Target, a bacterial SH3b domain-containing protein: MAQKQVPIYVSPQGKRAVGQLKKGKKVTVIAVLNNQFFIKGLALHGQVKGWVTQLALEKLDKTFSDNLRVLSKRKKIVDDLIKNQQIALGMNTSEVIASMGKPNKKNSKLDREGRSDVYEYSTFERVAQYRLRRDGLGNLFKQKYYVKMETGKLSVKFNNNIVESIEETEGNPLGGQNVKIVPIPIELF

Starting binder, an 88-residue minibinder: SELTKEELEFFVEFVKKNLSPEEAKKYIEVVANYKEFREYVEETESDPKYGLSEEERKANREALDLSMTLVQLMQAAAKAIARKRANQ

Predicted complex (target, then binder):
Amino acid sequence: MAQKQVPIYVSPQGKRAVGQLKKGKKVTVIAVLNNQFFIKGLALHGQVKGWVTQLALEKLDKTFSDNLRVLSKRKKIVDDLIKNQQIALGMNTSEVIASMGKPNKKNSKLDREGRSDVYEYSTFERVAQYRLRRDGLGNLFKQKYYVKMETGKLSVKFNNNIVESIEETEGNPLGGQNVKIVPIPIELF
Amino acid sequence: SELTKEELEFFVEFVKKNLSPEEAKKYIEVVANYKEFREYVEETESDPKYGLSEEERKANREALDLSMTLVQLMQAAAKAIARKRANQ
Repeated sequence: MAQKQVPIYVSPQGKRAVGQLKKGKKVTVIAVLNNQFFIKGLALHGQVKGWVTQLALEKLDKTFSDNLRVLSKRKKIVDDLIKNQQIALGMNTSEVIASMGKPNKKNSKLDREGRSDVYEYSTFERVAQYRLRRDGLGNLFKQKYYVKMETGKLSVKFNNNIVESIEETEGNPLGGQNVKIVPIPIELF
Repeated sequence: SELTKEELEFFVEFVKKNLSPEEAKKYIEVVANYKEFREYVEETESDPKYGLSEEERKANREALDLSMTLVQLMQAAAKAIARKRANQ
């Protein structure tokens, strides 16, 4: 509910009002960005939609308000995970790509229970190998060549674009840097 | 990444099948608000009368991404609730 007459903008960074929200008009908050609210007015004489920059809402729907707070807190946590090239349960596909980059393999499936995806990330090192060869005179010598050897594998499984599980293969030391699993409880909702 | 219309329709069917009508309504309203906000963002970007700057368009898209994240989290929560009930 609006406590006073406030301007309504087309975007969160707009400088010109495209309308006004009258005192006492009931509103529904639909979206949020940086302490600004996208609202929809409920009125007998028409609807008004837009961003309000300083809306002192006296009473928000508690469930929706709590979800917006969780979303804002989640964004901070995810931004930190991306900065450190980490992933956690509850991230979406674009957040994982922002953190870890493009996967080495991906697999997608759509069925009656929804969409599932698997992203695989692999690390490799080059390992010297030797084989015995004969020269043109029949003499044996060792020929050096390199093979790629998989040193680590991370599987990220998504259910409806949300990370549901993370599986890391142990067996080779990774290069020591920054692939961690940090779960975010989905039950925050 | 953006949810497709088919993915959203699968979610609506899922909650109607697995949750009570009152619970399902809450989740459906989240989807409905997202769709309405997405349509607003698309309209304001495409109609020259709004004259949005690139910065204004970017801000609206960032807000839309946050709203998509809320939809995805609510989908995950609904599935978690349904799994608990199937195991009882």

The binder's second helix lies against target strands bearing Ile30, Phe38, Lys40, Lys49 and Trp51. Its third helix runs from the target's Val10 to Gln13 stretch toward Leu71 and Phe189. All structures and binding changes here come from computer prediction, not measurement.

## Variant 1: positions 40 and 84

With tryptophan in place of Tyr40 and alanine in place of Lys84, the computed result is weaker binding. Binder Tyr40 hydrogen-bonds to the backbone of target Val10. Tryptophan packs against Val10, Phe38 and Lys49 but loses that bond, and the binder shifts. Position 84 hardly meets the target either way, so the lost bond is a plausible, unproven cause.

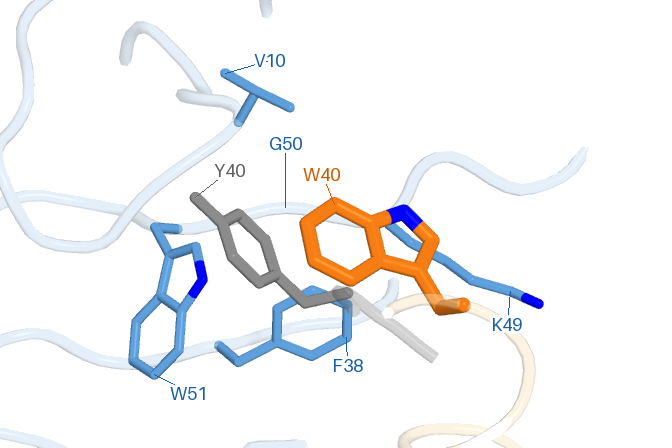
Tryptophan (new, orange) in place of Tyr40 (old, gray, overlaid on the new pose), near target Val10, Phe38 and Lys49 (blue). Dashes in these pictures mark polar contacts in a single prediction; the text goes by what most predictions agree on, which may be fewer bonds.

## Variant 2: position 83

The predicted effect of glutamate in place of Arg83 is a reduction in binding. Neither side chain holds a steady target contact, so the contacts offer no clear explanation for the cost of reversing this charge.

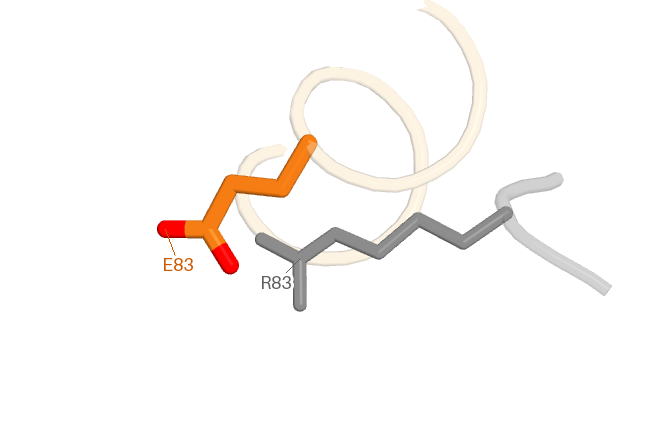
Glutamate in place of Arg83, old binder overlaid on the new pose, with no target residue close enough to draw.

## Variant 3: position 79

Isoleucine in place of Lys79 boosts modelled binding. Lysine skims target Glu113, Asn159 and Asn160; isoleucine skims only Asn160. The benefit may be indirect, through the first helix: binder Glu7 now hydrogen-bonds to target Asn161, and binder Phe10 rests on target Glu113 and Gly114. The swap stays.

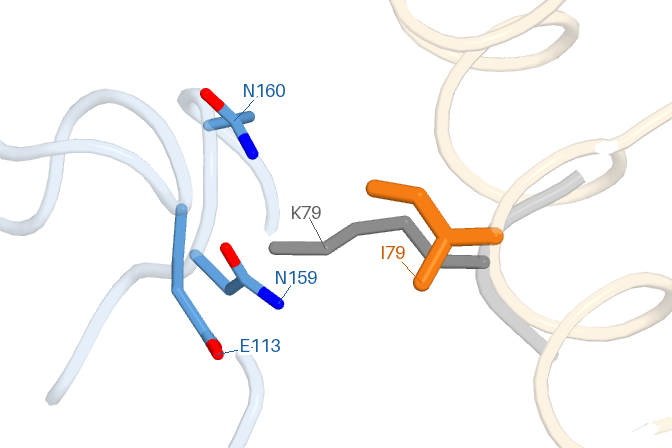
Isoleucine in place of Lys79, near target Glu113, Asn159 and Asn160.

## Variant 4: position 36

Alanine in place of Glu36 makes the binder bind no differently, by prediction. Glutamate's salt bridges to target Lys40 and Lys49 disappear, and alanine only grazes target Ile30. Binder Tyr40 and Glu43 take up contact with Lys49, perhaps compensating. Glu36 remains.

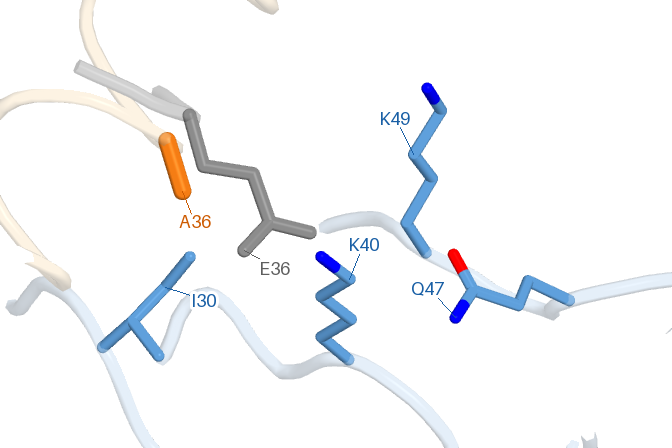
Alanine in place of Glu36, near target Ile30, Lys40 and Lys49.

## Variant 5: positions 52 and 79

The variant with isoleucine in place of Leu52 and glutamate in place of Ile79 is predicted to perform worse than the best design so far. Binder position 52 loses its packing on target Val10, glutamate finds no steady partner, and the contacts of binder Glu7 and Phe10 vanish. Either swap could be responsible.

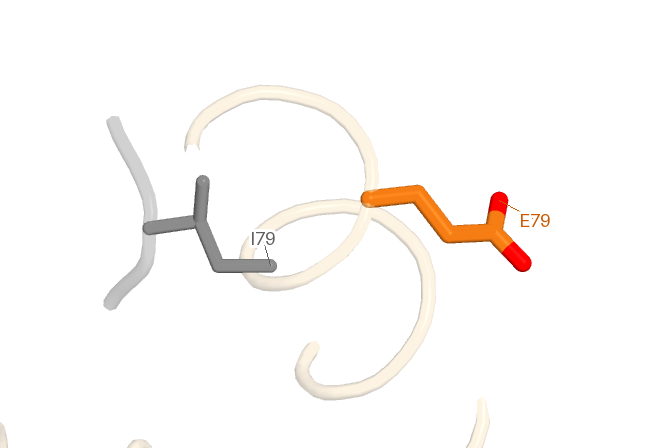
Glutamate in place of Ile79, old binder overlaid on the new pose, with no target residue in drawing range.

## Variant 6: positions 10 and 26

Arginine in place of both Phe10 and Lys26 seems inconsequential for predicted binding. Binder position 10 goes from packing on target residues 112 to 114 to merely brushing that loop. Binder position 26 trades packing on target Phe189 for a hydrogen bond to its backbone. The effects may cancel, and neither swap is kept.

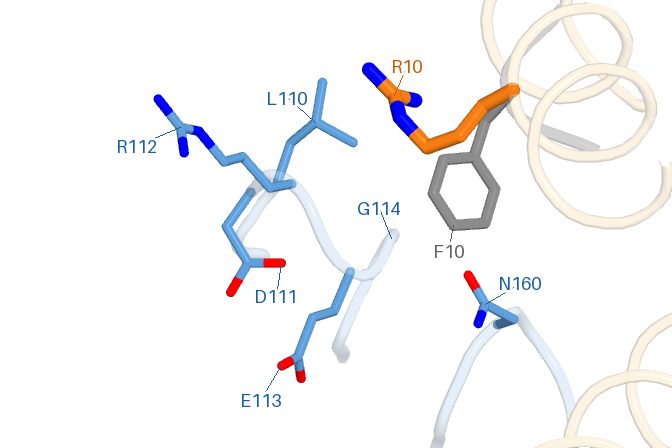
Arginine in place of Phe10, beside target Leu110 through Gly114.

## Variant 7: positions 73 and 74

Tyrosine in place of Leu73 and arginine in place of Met74 give weaker computed binding. Tyrosine leaves target Arg74 for Leu71 and Lys75, hydrogen-bonding to the latter's backbone. The new arginine loses methionine's contact with target Phe189, and the binder moves. A charged side chain may suit that nonpolar spot poorly, but the swaps are not tested separately.

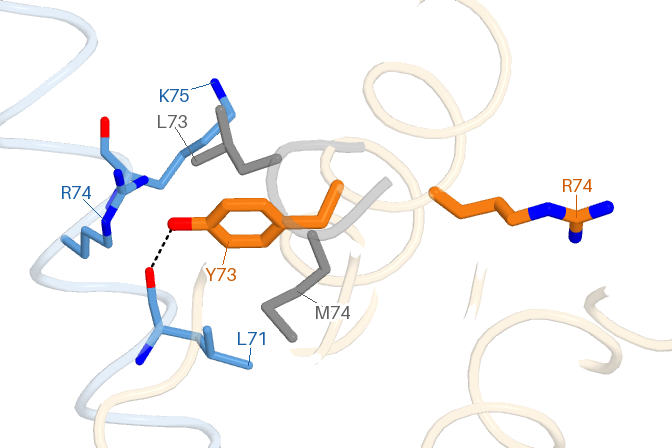
Tyrosine in place of Leu73 and arginine in place of Met74, old binder overlaid on the new pose, near target Leu71, Arg74 and Lys75.

## Variant 8: position 36

Judged against the best design so far, phenylalanine in place of Glu36 is a predicted improvement. The ring gives up both salt bridges but packs against target Ile30, Lys40, Lys49 and, newly, Phe38. Lysine's long hydrocarbon stem makes a good surface for a ring. Alanine brings the same Tyr40 and Glu43 contacts without a gain, so the ring's own packing probably earns this one. Phe36 is carried forward.

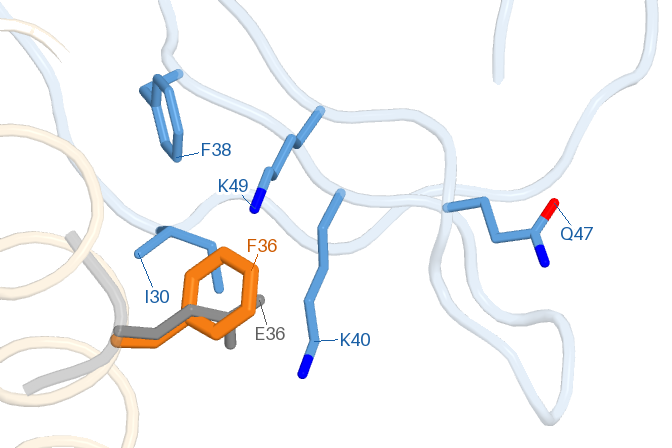
Phenylalanine in place of Glu36, among target Ile30, Phe38, Lys40 and Lys49.

## Variant 9: position 56

Glutamine in place of Glu56 leaves modelled binding as it was. Glutamate touches target Ser11, Gln13 and Gly14 and forms a salt bridge with Arg16; glutamine keeps only packing on Ser11. The charge appears dispensable here, though Glu56 stays.

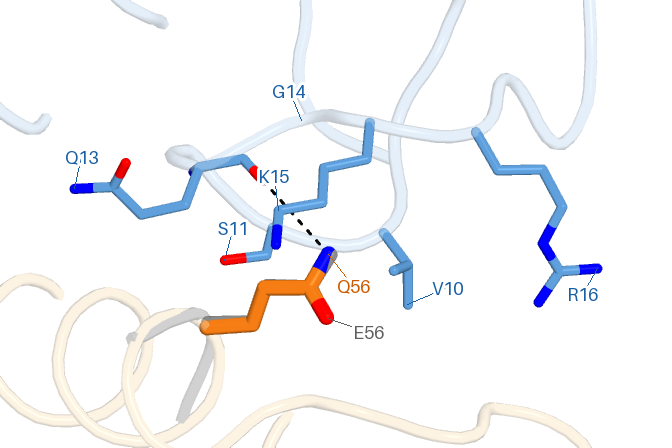
Glutamine in place of Glu56, near target Ser11, Gln13, Gly14 and Arg16.

## Variant 10: positions 37 and 56

Glutamine in place of Phe37 and tryptophan in place of Glu56 make predicted binding far worse. The model cannot place this binder reliably, so its contacts are unknown. Glutamine removes a ring that sits on target Ala31, Phe38 and Trp51, while tryptophan may crowd the target's Ser11 loop. Either or both could matter.

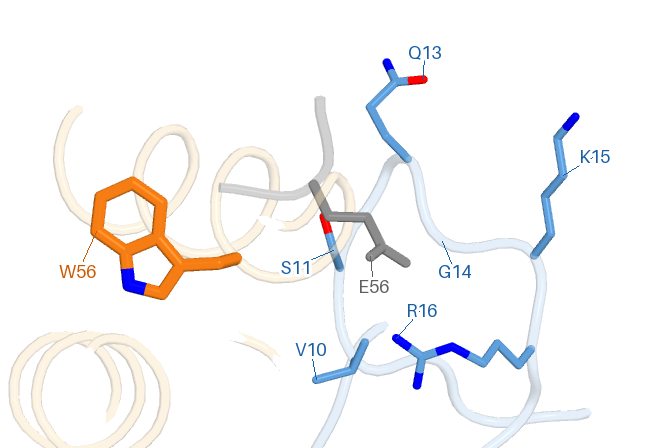
Tryptophan in place of Glu56, overlaid on the earlier design's pose, near target Ser11, Gln13 and Arg16.

## Variant 11: positions 53 and 70

The variant with aspartate in place of Ser53 and tyrosine in place of Leu70 is predicted to outperform the best design so far. Serine has no steady contact, whereas aspartate forms a salt bridge with target Lys15. Leucine packs on target Leu71 and Phe189; tyrosine keeps Phe189, reaches Phe64 and Asn67, and hydrogen-bonds to Asn67. Its ring and hydroxyl seem suited to this mixed aromatic and polar patch. Both swaps stay, and the credit cannot be divided.

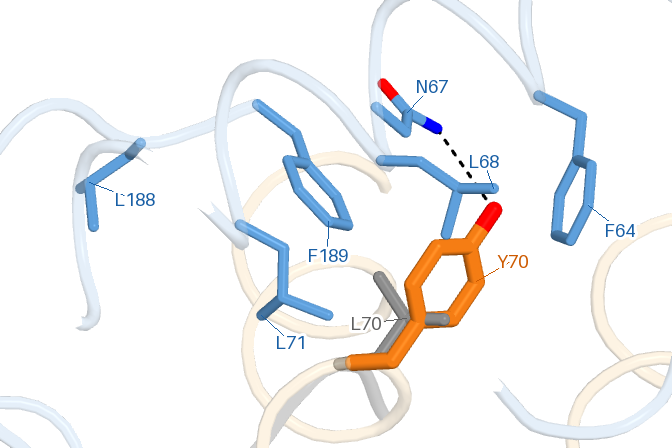
Tyrosine in place of Leu70, near target Phe64, Asn67, Leu71 and Phe189.

## Variant 12: position 83

Tyrosine in place of Arg83 appears strongly unfavorable to predicted binding. By now the arginine forms a salt bridge with target Glu113. Tyrosine packs on target Arg112 and Glu113 but cannot pair charges, and binder Glu7 and Phe10 lose their contacts. Since glutamate also fares poorly here, positive charge may help seat this end of the binder.

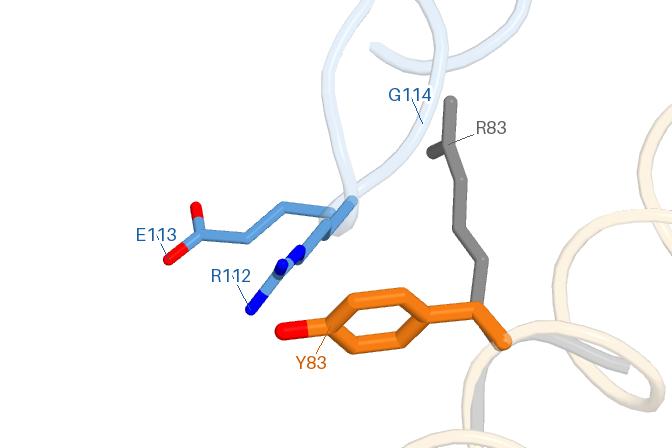
Tyrosine in place of Arg83, old binder overlaid on the new pose, beside target Arg112, Glu113 and Gly114.

## Variant 13: position 33

Computed binding is essentially unaltered with aspartate in place of Asn33. Both pack on target Ile30, and aspartate adds a salt bridge to target Lys40. Charge pairs often yield little because both partners must shed water, which may apply here. Asn33 remains.

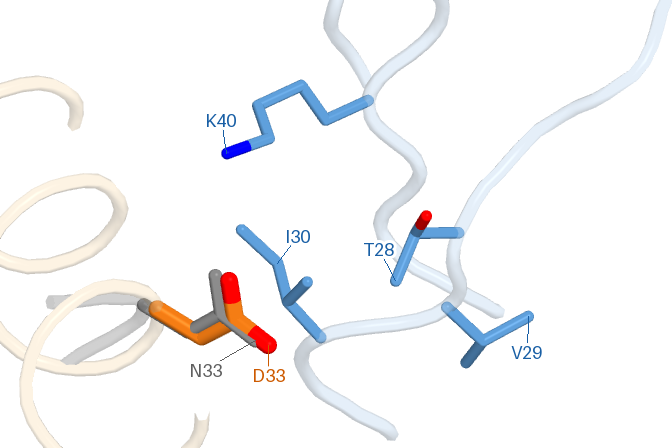
Aspartate in place of Asn33, near target Ile30 and Lys40.

## Variant 14: position 74

The predicted effect of phenylalanine in place of Met74 is neutral. Both side chains lie against target Phe189, suggesting that either nonpolar group serves. Methionine stays.

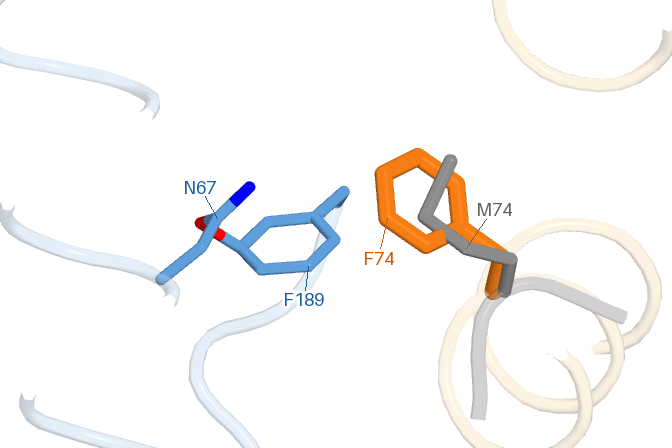
Phenylalanine in place of Met74, near target Asn67 and Phe189.

## Variant 15: position 51

Glutamate in place of Gly51 leaves expected binding about where it was. Both residues only skirt target Arg16 from a binder loop, and no salt bridge forms despite the opposite charges. The swap is dropped.

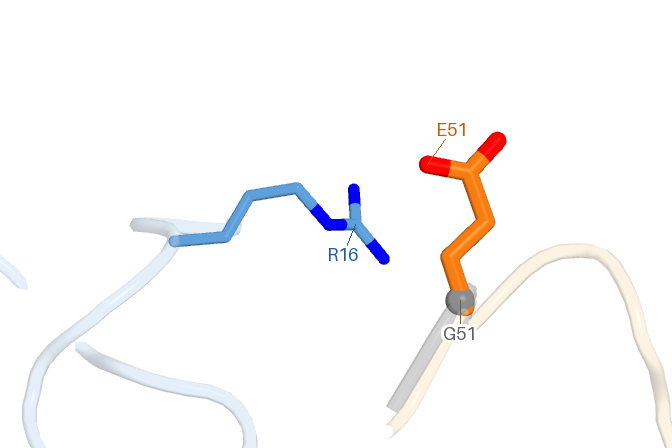
Glutamate in place of Gly51, near target Arg16.

## Variant 16: position 60

With aspartate in place of Asn60, the binder is predicted to bind much as before. Asparagine packs on target Ser11 and hydrogen-bonds to Trp51, while aspartate makes only glancing contact. That bond seems inessential, but with no gain, Asn60 stays.

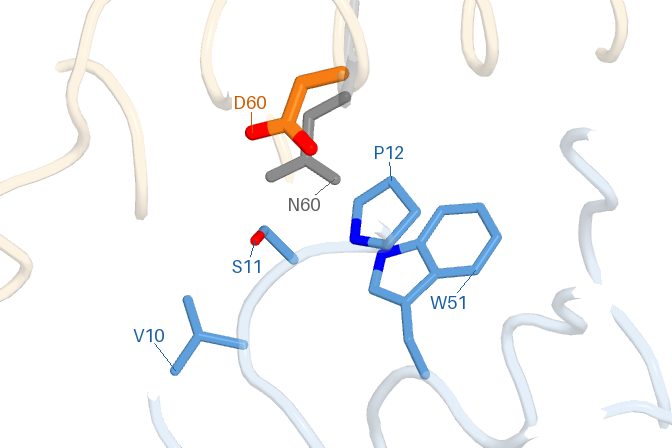
Aspartate in place of Asn60, near target Ser11, Pro12 and Trp51.

## What this target wants

The best design overall carries Phe36, Asp53, Tyr70 and Ile79. It is predicted to bind far better than the starting binder, with a confidently modelled interface.

Final binder: SELTKEELEFFVEFVKKNLSPEEAKKYIEVVANYKFFREYVEETESDPKYGLDEEERKANREALDLSMTYVQLMQAAAIAIARKRANQ

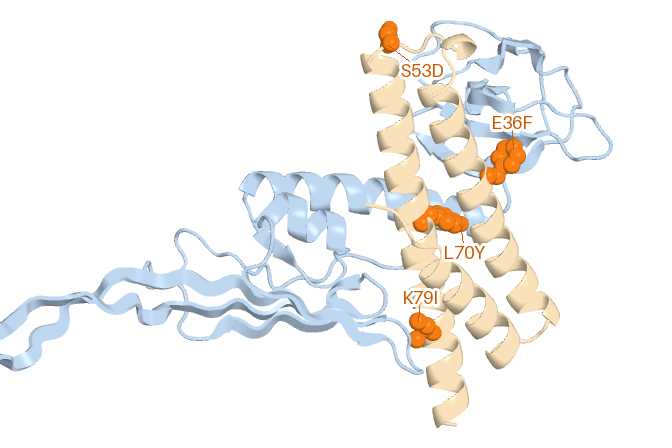
The final complex, target pale blue and binder pale orange, with side chains that differ from the start as orange spheres.

The predictions favor an aromatic cluster on the binder's second helix. Phe36 and Phe37 cover the target's Ile30, Phe38 and Trp51 surface, and Tyr40 bonds to the backbone of target Val10, which binder Leu52 also touches. Only position 36 is tested alone, and there a ring beats salt bridges.

Along the third helix, they favor tyrosine at 70 beside target Phe64 and Asn67, nonpolar side chains at 73 and 74 against target Phe189, isoleucine over lysine at 79, and arginine at 83 facing target Glu113. Aspartate at 53, arriving with Tyr70, complements target Lys15. Charge changes at binder positions 33, 51, 56 and 60 make little predicted difference.

The clearest thing to avoid is replacing Arg83. The predictions also disfavor the paired swaps that remove Phe37, Tyr40's hydroxyl, Leu52 and Ile79, or Leu73 and Met74, though no single member of those pairs can be blamed.